A valine on a surface loop stands out at this site on the Knr4/Smi1-like domain-containing protein from Alphaproteobacteria, where the starting design, an 81-residue minibinder, gathers hydrophobic side chains around it. All structures here are computed, so read every binding effect as a prediction rather than a measurement.

Target: MTPEDRKSLLVDFNGNPPATPASLRLFEMTAGLALPQDYVDFLRYENGGEGFIGSAYLILWRVEELLELNRAYQVTDYAPGLLLFGSDGGGEAFAFDRRSDIAPVVLVPFVGMDLKLIRPLASTFTAFLEAMPRLSI

Starting binder: DLAKRMREPRKYGFLRLVELFEEVLENGPEVPLKILRTFRAYAKDLLRISAKSSEEVAFTDEEAEFIESVIEYLEEQIKKN

This is the structural model for those sequences.
């Protein structure tokens, strides 16, 4: 995704200030896992935020919030292998499915979270963002 | 219905919470611990997100107080299990 395409896609998205290299390193050290590179690039552009991409509402968490929120939902107990990174604002979480090396993006309910309830969304974080305009009415 | 949900995320999020709470109350002691714990996490997350939102998107004081009471109820139910 070019910077021009990214800016256009995020025109109605209220992004947070960029994640620092230190916060990204702290996440990876503490979590013991590497984030997908395109997601890291996005966080270095905007550290999550909330708003609209096309007609789809998204909440994307700050990298500093990821571990606490995944722990609060007990993801390792209820949906092992997922790393949640955001929400649709309506009770569904966006997650990387780290059971696969490509860590595709999936949707899963927050309440009653279970791997059986996963819905595939995209093969990468970039593809996930680009798909949001096409999820409209 | 879907288009309405996508245009009014605060309203939909609050309505979803109310629906979930009604289900929890109706099922009483039969509600699995997983549901109680994940619901508590969801309710806390809604308040956290609202605190970061513009006035137009944030929950009203009344809505926030309701969500806090839901959290308190869920915490009590979790302690019983």
């Amino acid at each position: 995704m070019t910077p021009e395409d990214r800016k256009s896609l995020l025109v109605d998205f209220n992004g947070n200030p960029p994640a620092t290299p230190a916060s990204l390193r702290l996440f990876e050290m503490t979590a013991g896992l590497a984030l997908p590179q395109d997601y890291v690039d996005f966080l270095r552009y905007e550290n999550g935020g909330e708003g609209f991409i096309g007609s789809a509402y998204l909440i994307l968490w700050r990298v500093e919030e990821l571990l606490e929120l995944n722990r609060a939902y007990q993801v390792t107990d209820y949906a092992p292998g997922l790393l949640l990174f955001g929400s649709d604002g309506g009770g569904e979480a966006f997650a990387f499915d780290r059971r696969s090396d490509i860590a595709p993006v999936v949707l899963v309910p927050f309440v009653g979270m279970d791997l059986k309830l996963i819905r595939p969304l995209a093969s990468t974080f970039t593809a996930f963002l680009e798909a949001m305009p096409r999820l409209s009415i | 219905d879907l288009a309405k949900r996508m245009r009014e995320p605060r309203k939909y999020g609050f309505l979803r919470l109310v629906e979930l709470f009604e289900e929890v109350l109706e099922n009483g002691p039969e509600v699995p611990l997983k549901i109680l714990r994940t619901f508590r996490a969801y309710a806390k997350d809604l308040l956290r997100i609202s605190a970061k939102s513009s006035e137009e998107v944030a929950f009203t004081d009344e809505e926030a107080e309701f969500i806090e009471s839901v959290i308190e109820y869920l915490e009590e139910q979790i302690k019983k299990n």

Each step makes one swap in the binder and compares the result with the baseline, the best design so far.

Begin with p.Lys52Glu, at a loop lysine that forms a salt bridge with target Glu65. In this model, the swap appears to leave the binder far worse at binding. The glutamate pairs with target Arg62 but also sits near Glu65, so repulsion probably outweighs the new attraction.

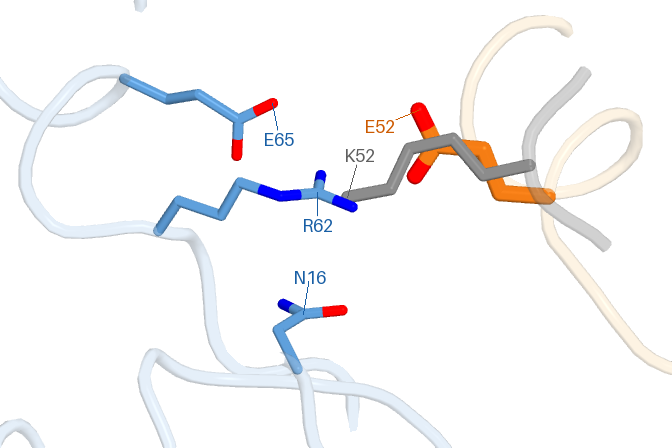
The p.Lys52Glu swap, with the old side chain in gray, the new one in orange, and target Asn16, Arg62 and Glu65 in blue. These views use one predicted model apiece and draw its polar contacts as dashes; only those that persist from model to model count as bonds in the text.

Next, p.Thr38Gln replaces a helix 3 threonine that touches target Tyr78 and Val111 and hydrogen-bonds to the Gly112 backbone. The variant is predicted to be better able to bind, and it becomes the baseline. Glutamine keeps the Val111 and Gly112 contacts and adds a hydrogen bond to the target's Tyr73 backbone. Its longer reach plausibly lets it bridge a helix and a loop.

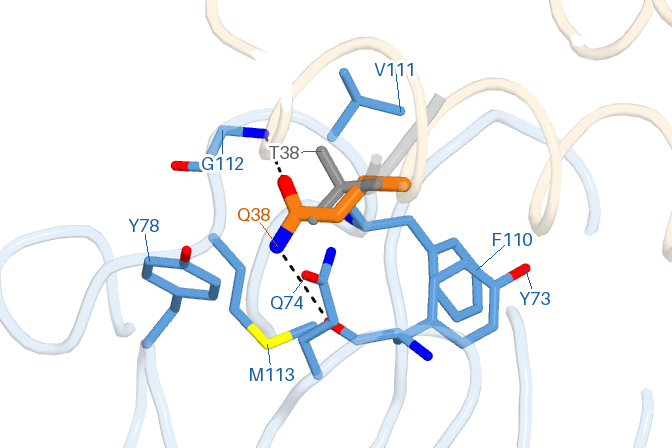
The p.Thr38Gln swap among target Tyr73, Tyr78, Val111 and Gly112.

With p.Ile49Arg, the change falls on a loop isoleucine resting against target Ile59. The computed effect is favorable for binding, so the baseline now carries both Gln38 and Arg49. Arginine still touches Ile59 and also reaches target Gly89, hydrogen-bonding to its backbone. Its hydrocarbon stem seems to stand in for isoleucine while the residue gains a polar anchor.

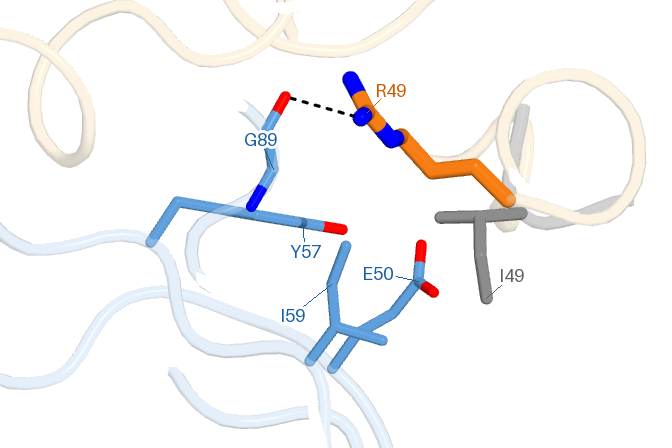
The p.Ile49Arg swap near target Ile59 and Gly89.

The swap p.Val57Tyr enlarges a loop valine that lies against target Phe52 and Tyr57. The short version of the prediction: likely much worse binding. The new ring keeps only Phe52, and binder Met6 loses target Met132, suggesting that the added bulk disturbs the wider fit.

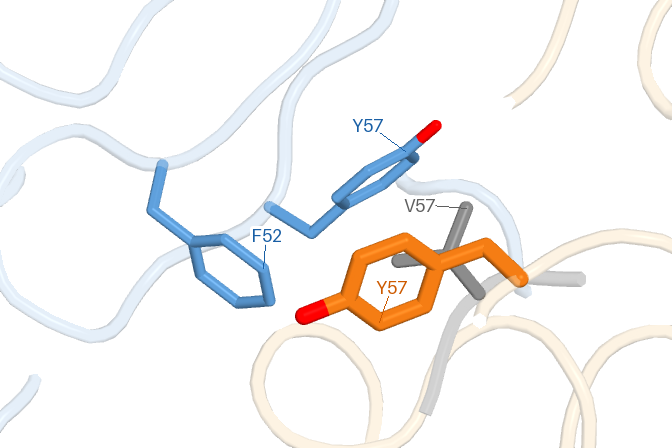
The p.Val57Tyr swap beside target Phe52 and Tyr57.

In helix 4, p.Ala64Val alters an alanine with no lasting target contact. Against the target, the modeled variant performs on par with the baseline, which stays unchanged. Valine makes no stable contact either, which probably explains the tie.

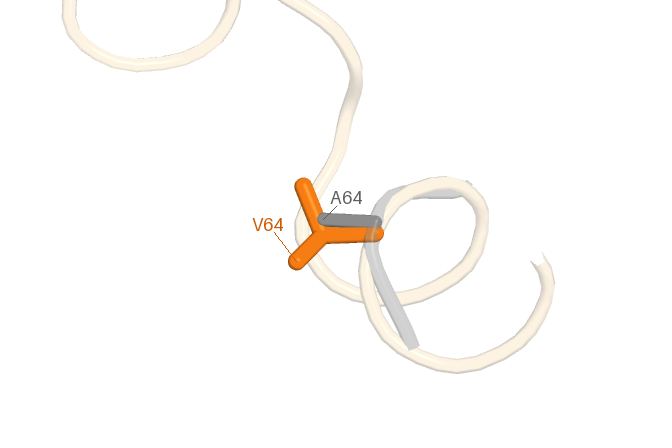
The p.Ala64Val swap, with no target residue near enough to draw.

Now consider p.Met6Ser in helix 1. In the current baseline, this methionine nestles among target Ala56, Leu58, Asp88, Phe94 and Met132, and its backbone hydrogen-bonds to that of target Tyr57. In this model, the swap appears to weaken binding greatly. Serine retains only Ala56 and is presumably too short and polar to fill this largely hydrophobic pocket.

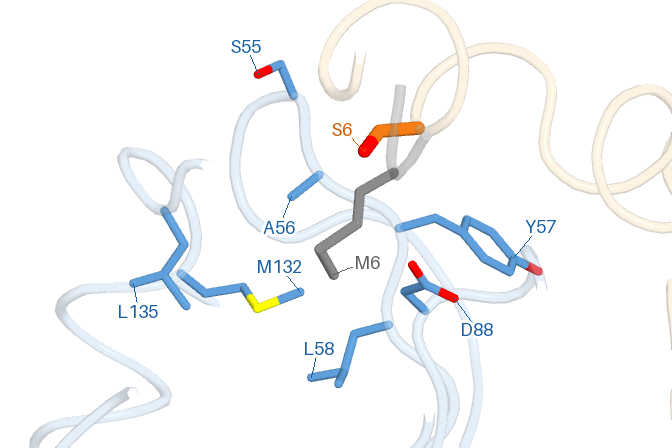
The p.Met6Ser swap with target Ala56, Leu58, Asp88 and Met132.

The swap p.Arg37Pro replaces a helix 3 arginine that leans on target Gln74. The variant is expected to be about as able to bind as the baseline and is not kept. Proline still touches Gln74, and binder Lys34 gains a salt bridge with target Asp114. Proline often disrupts helices, but this position seems to tolerate it.

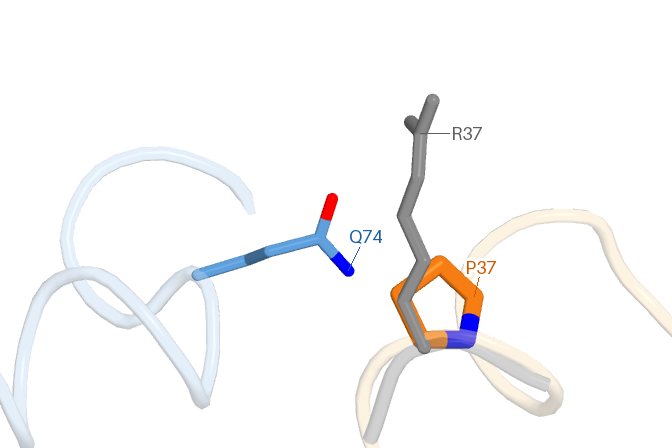
The p.Arg37Pro swap next to target Gln74.

With p.Met6Trp, a large ring replaces the methionine lying between target Ala56, Phe94 and Met132. The predicted effect is neutral for binding, so methionine stays. Tryptophan preserves the backbone bond, contacts target Ala56, Leu107 and Met132, and hydrogen-bonds to Asp88. Its new contacts may offset the loss of target Leu58 and Phe94.

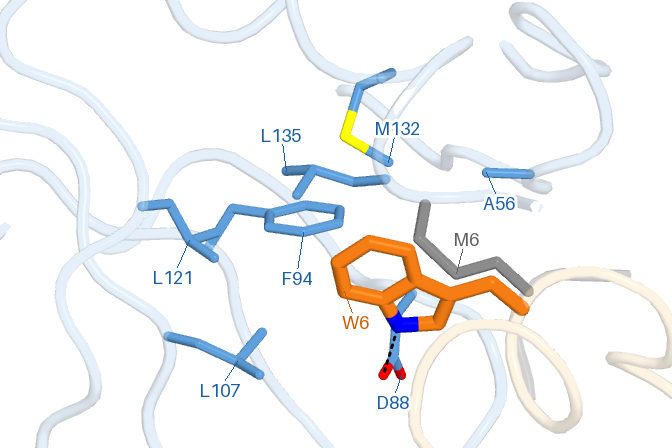
The p.Met6Trp swap among target Ala56, Asp88, Leu107 and Met132.

In helix 2, p.Tyr12His changes a tyrosine that only grazes target Gly89 and Gly90. In short, expect far worse binding from the model. Histidine settles against Gly90, but the binder shifts, and its Leu2 and Ala3 lose target contacts. The tyrosine may help position the binder, though its light contacts do not explain so large an effect.

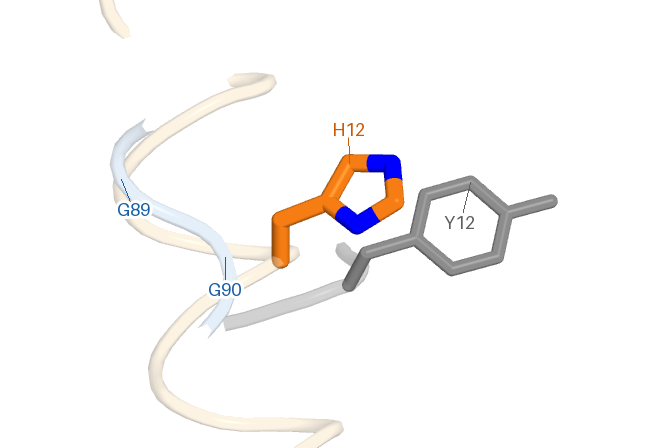
The p.Tyr12His swap beside target Gly89 and Gly90.

The swap p.Tyr42Phe removes the hydroxyl from a helix 3 tyrosine that touches target Gly91 and Phe110 and hydrogen-bonds to the Gly91 backbone. The modeled variant performs about as well as the baseline and is not carried forward. That hydrogen bond disappears, but the ring adds contacts with target Gly90 and Val111, which may compensate.

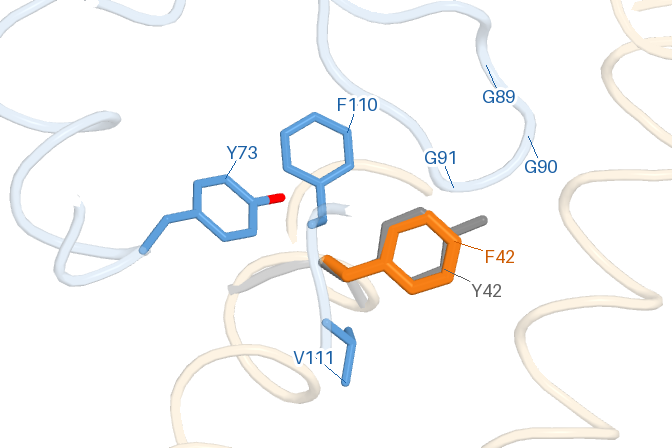
The p.Tyr42Phe swap with target Gly90, Gly91, Phe110 and Val111.

One helical turn along, p.Leu46Tyr replaces a leucine that brushes target Gly89. In this model, the binder appears to end up much worse at binding. Tyrosine makes equally little contact, while binder Gly13 and Ala41 lose their backbone hydrogen bonds to target Gly89 and Tyr73, respectively. The larger ring may push its neighbors out of place.

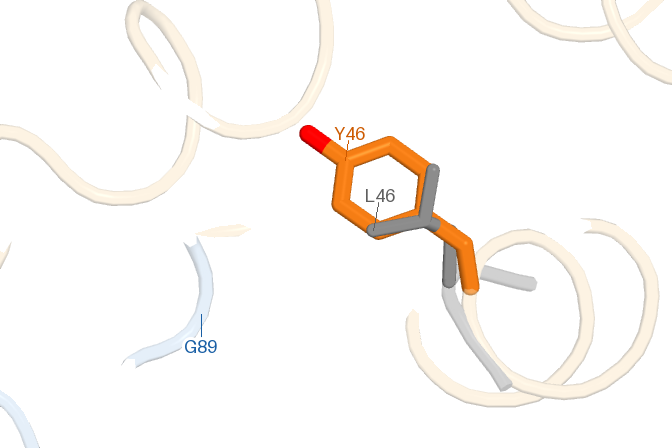
The p.Leu46Tyr swap near target Gly89.

Back in helix 1, p.Arg7Gln changes an arginine resting on target Ser55. The variant is predicted to be less able to bind. Glutamine touches the same serine, so the contacts offer no clear reason.

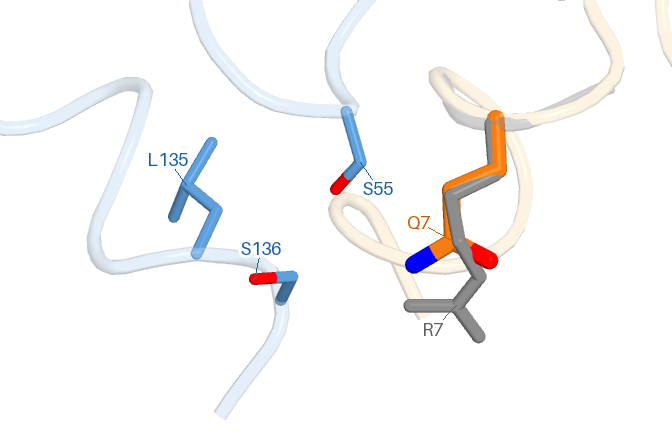
The p.Arg7Gln swap with target Ser55, Leu135 and Ser136.

The swap p.Met6Leu puts a branched side chain where methionine reaches target Leu58, Phe94 and Met132. The computed effect is unfavorable for binding. The binder moves, and leucine holds no steady contact with the target. Hydrophobicity alone seems insufficient without the reach of methionine or tryptophan.

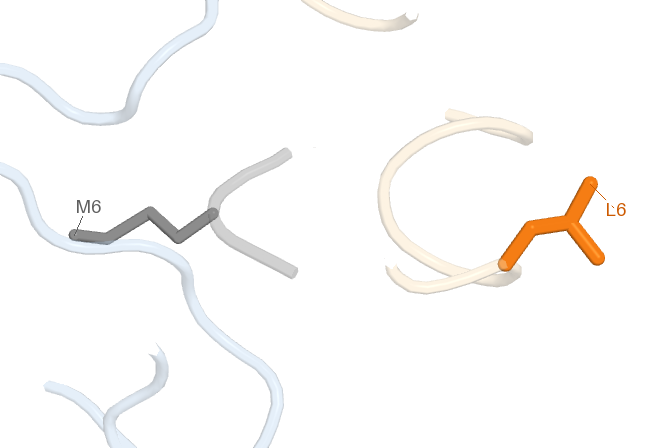
The p.Met6Leu swap, with the old binder overlaid on the new pose and no target residue near enough to draw.

Next door, p.Arg5Lys replaces an arginine that forms salt bridges with target Asp88 and Glu92, touches Gly90 and lies near the like-charged Arg119. The prediction in brief: likely worse binding. Lysine keeps both salt bridges but loses Gly90, suggesting that arginine's broad, flat tip contributes shape as well as charge.

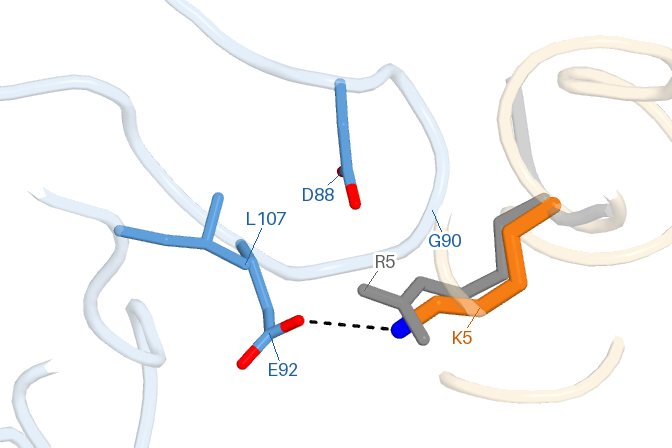
The p.Arg5Lys swap facing target Asp88, Gly90 and Glu92.

With p.Gln38Leu, a nonpolar side chain replaces the glutamine bonded to the backbones of target Tyr73 and Gly112. Against the target, the modeled variant performs far worse than the baseline. Leucine touches target Tyr73, Tyr78 and Val111 but makes neither hydrogen bond. Together with the threonine comparison, this suggests that backbone bonding matters more here than extra packing.

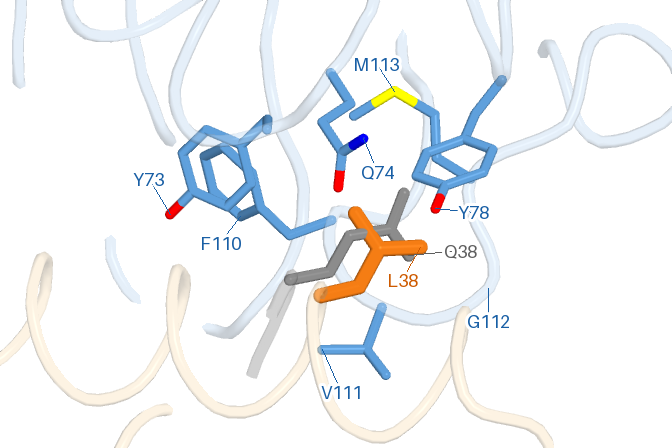
The p.Gln38Leu swap among target Tyr73, Tyr78, Val111 and Gly112.

The swap p.Met6Arg introduces a charge where methionine meets target Ala56, Leu58, Asp88, Phe94 and Met132. In this model, it appears to leave binding much weaker. Arginine gives up those contacts for target Ile137, hydrogen-bonding to its backbone. It has the length, but burying its charge in the pocket is probably too costly.

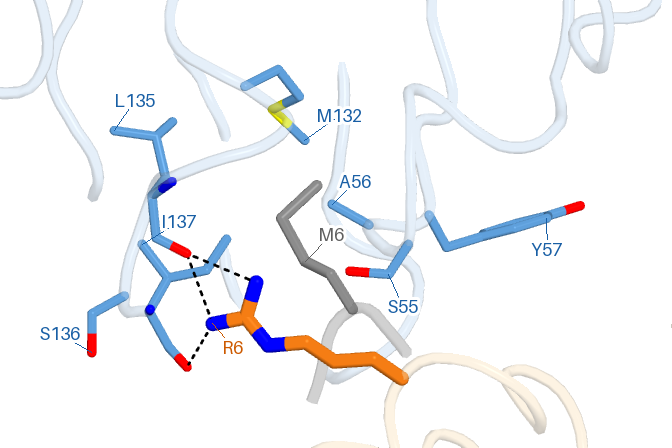
The p.Met6Arg swap with target Ala56, Met132 and Ile137.

Take p.Lys52Phe, at a loop lysine that now only skims target Asn14. The variant is expected to bind about as well as the baseline and is not adopted. Phenylalanine finds no lasting partner, so the position seems to contribute little in this baseline.

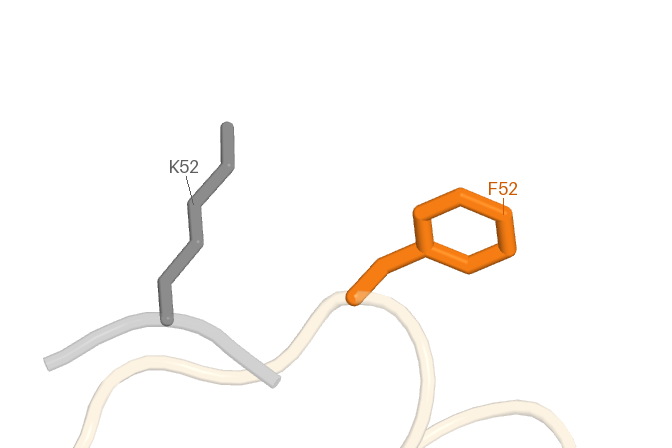
The p.Lys52Phe swap, with the old binder overlaid on the new pose and no target residue near enough to draw.

The best design overall carries p.Thr38Gln and p.Ile49Arg. It is predicted to bind far better than the starting design, with a confidently modeled interface.

Final binder: DLAKRMREPRKYGFLRLVELFEEVLENGPEVPLKILRQFRAYAKDLLRRSAKSSEEVAFTDEEAEFIESVIEYLEEQIKKN

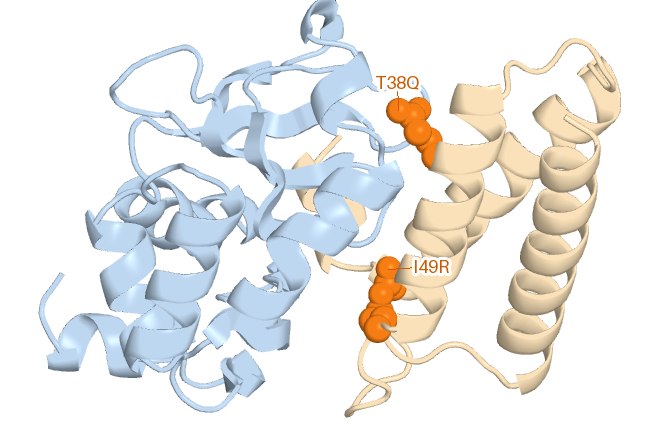
The final complex, with the target in pale blue, the binder in pale orange and the changed side chains, Gln38 and Arg49, as orange spheres.

Against this target, the predictions favor a binder that combines hydrogen bonds to the target's backbone with a well-filled hydrophobic pocket. Binder position 38 does best with glutamine, reaching target Tyr73 and Gly112, and position 49 with arginine, reaching target Gly89. Position 6 calls for a long, mostly nonpolar side chain, either methionine or tryptophan. Position 5 prefers arginine beside target Asp88 and Glu92, and position 42 accepts tyrosine or phenylalanine. Binder Leu20, Ile35 and Phe39 cover target Val111, although no swap tests them.

The predictions also favor keeping binder Arg7 and Tyr12. They argue against serine, leucine or arginine at position 6, leucine at 38, a bulky tyrosine at 46 or 57, and a negative charge at 52 when it lies near target Glu65.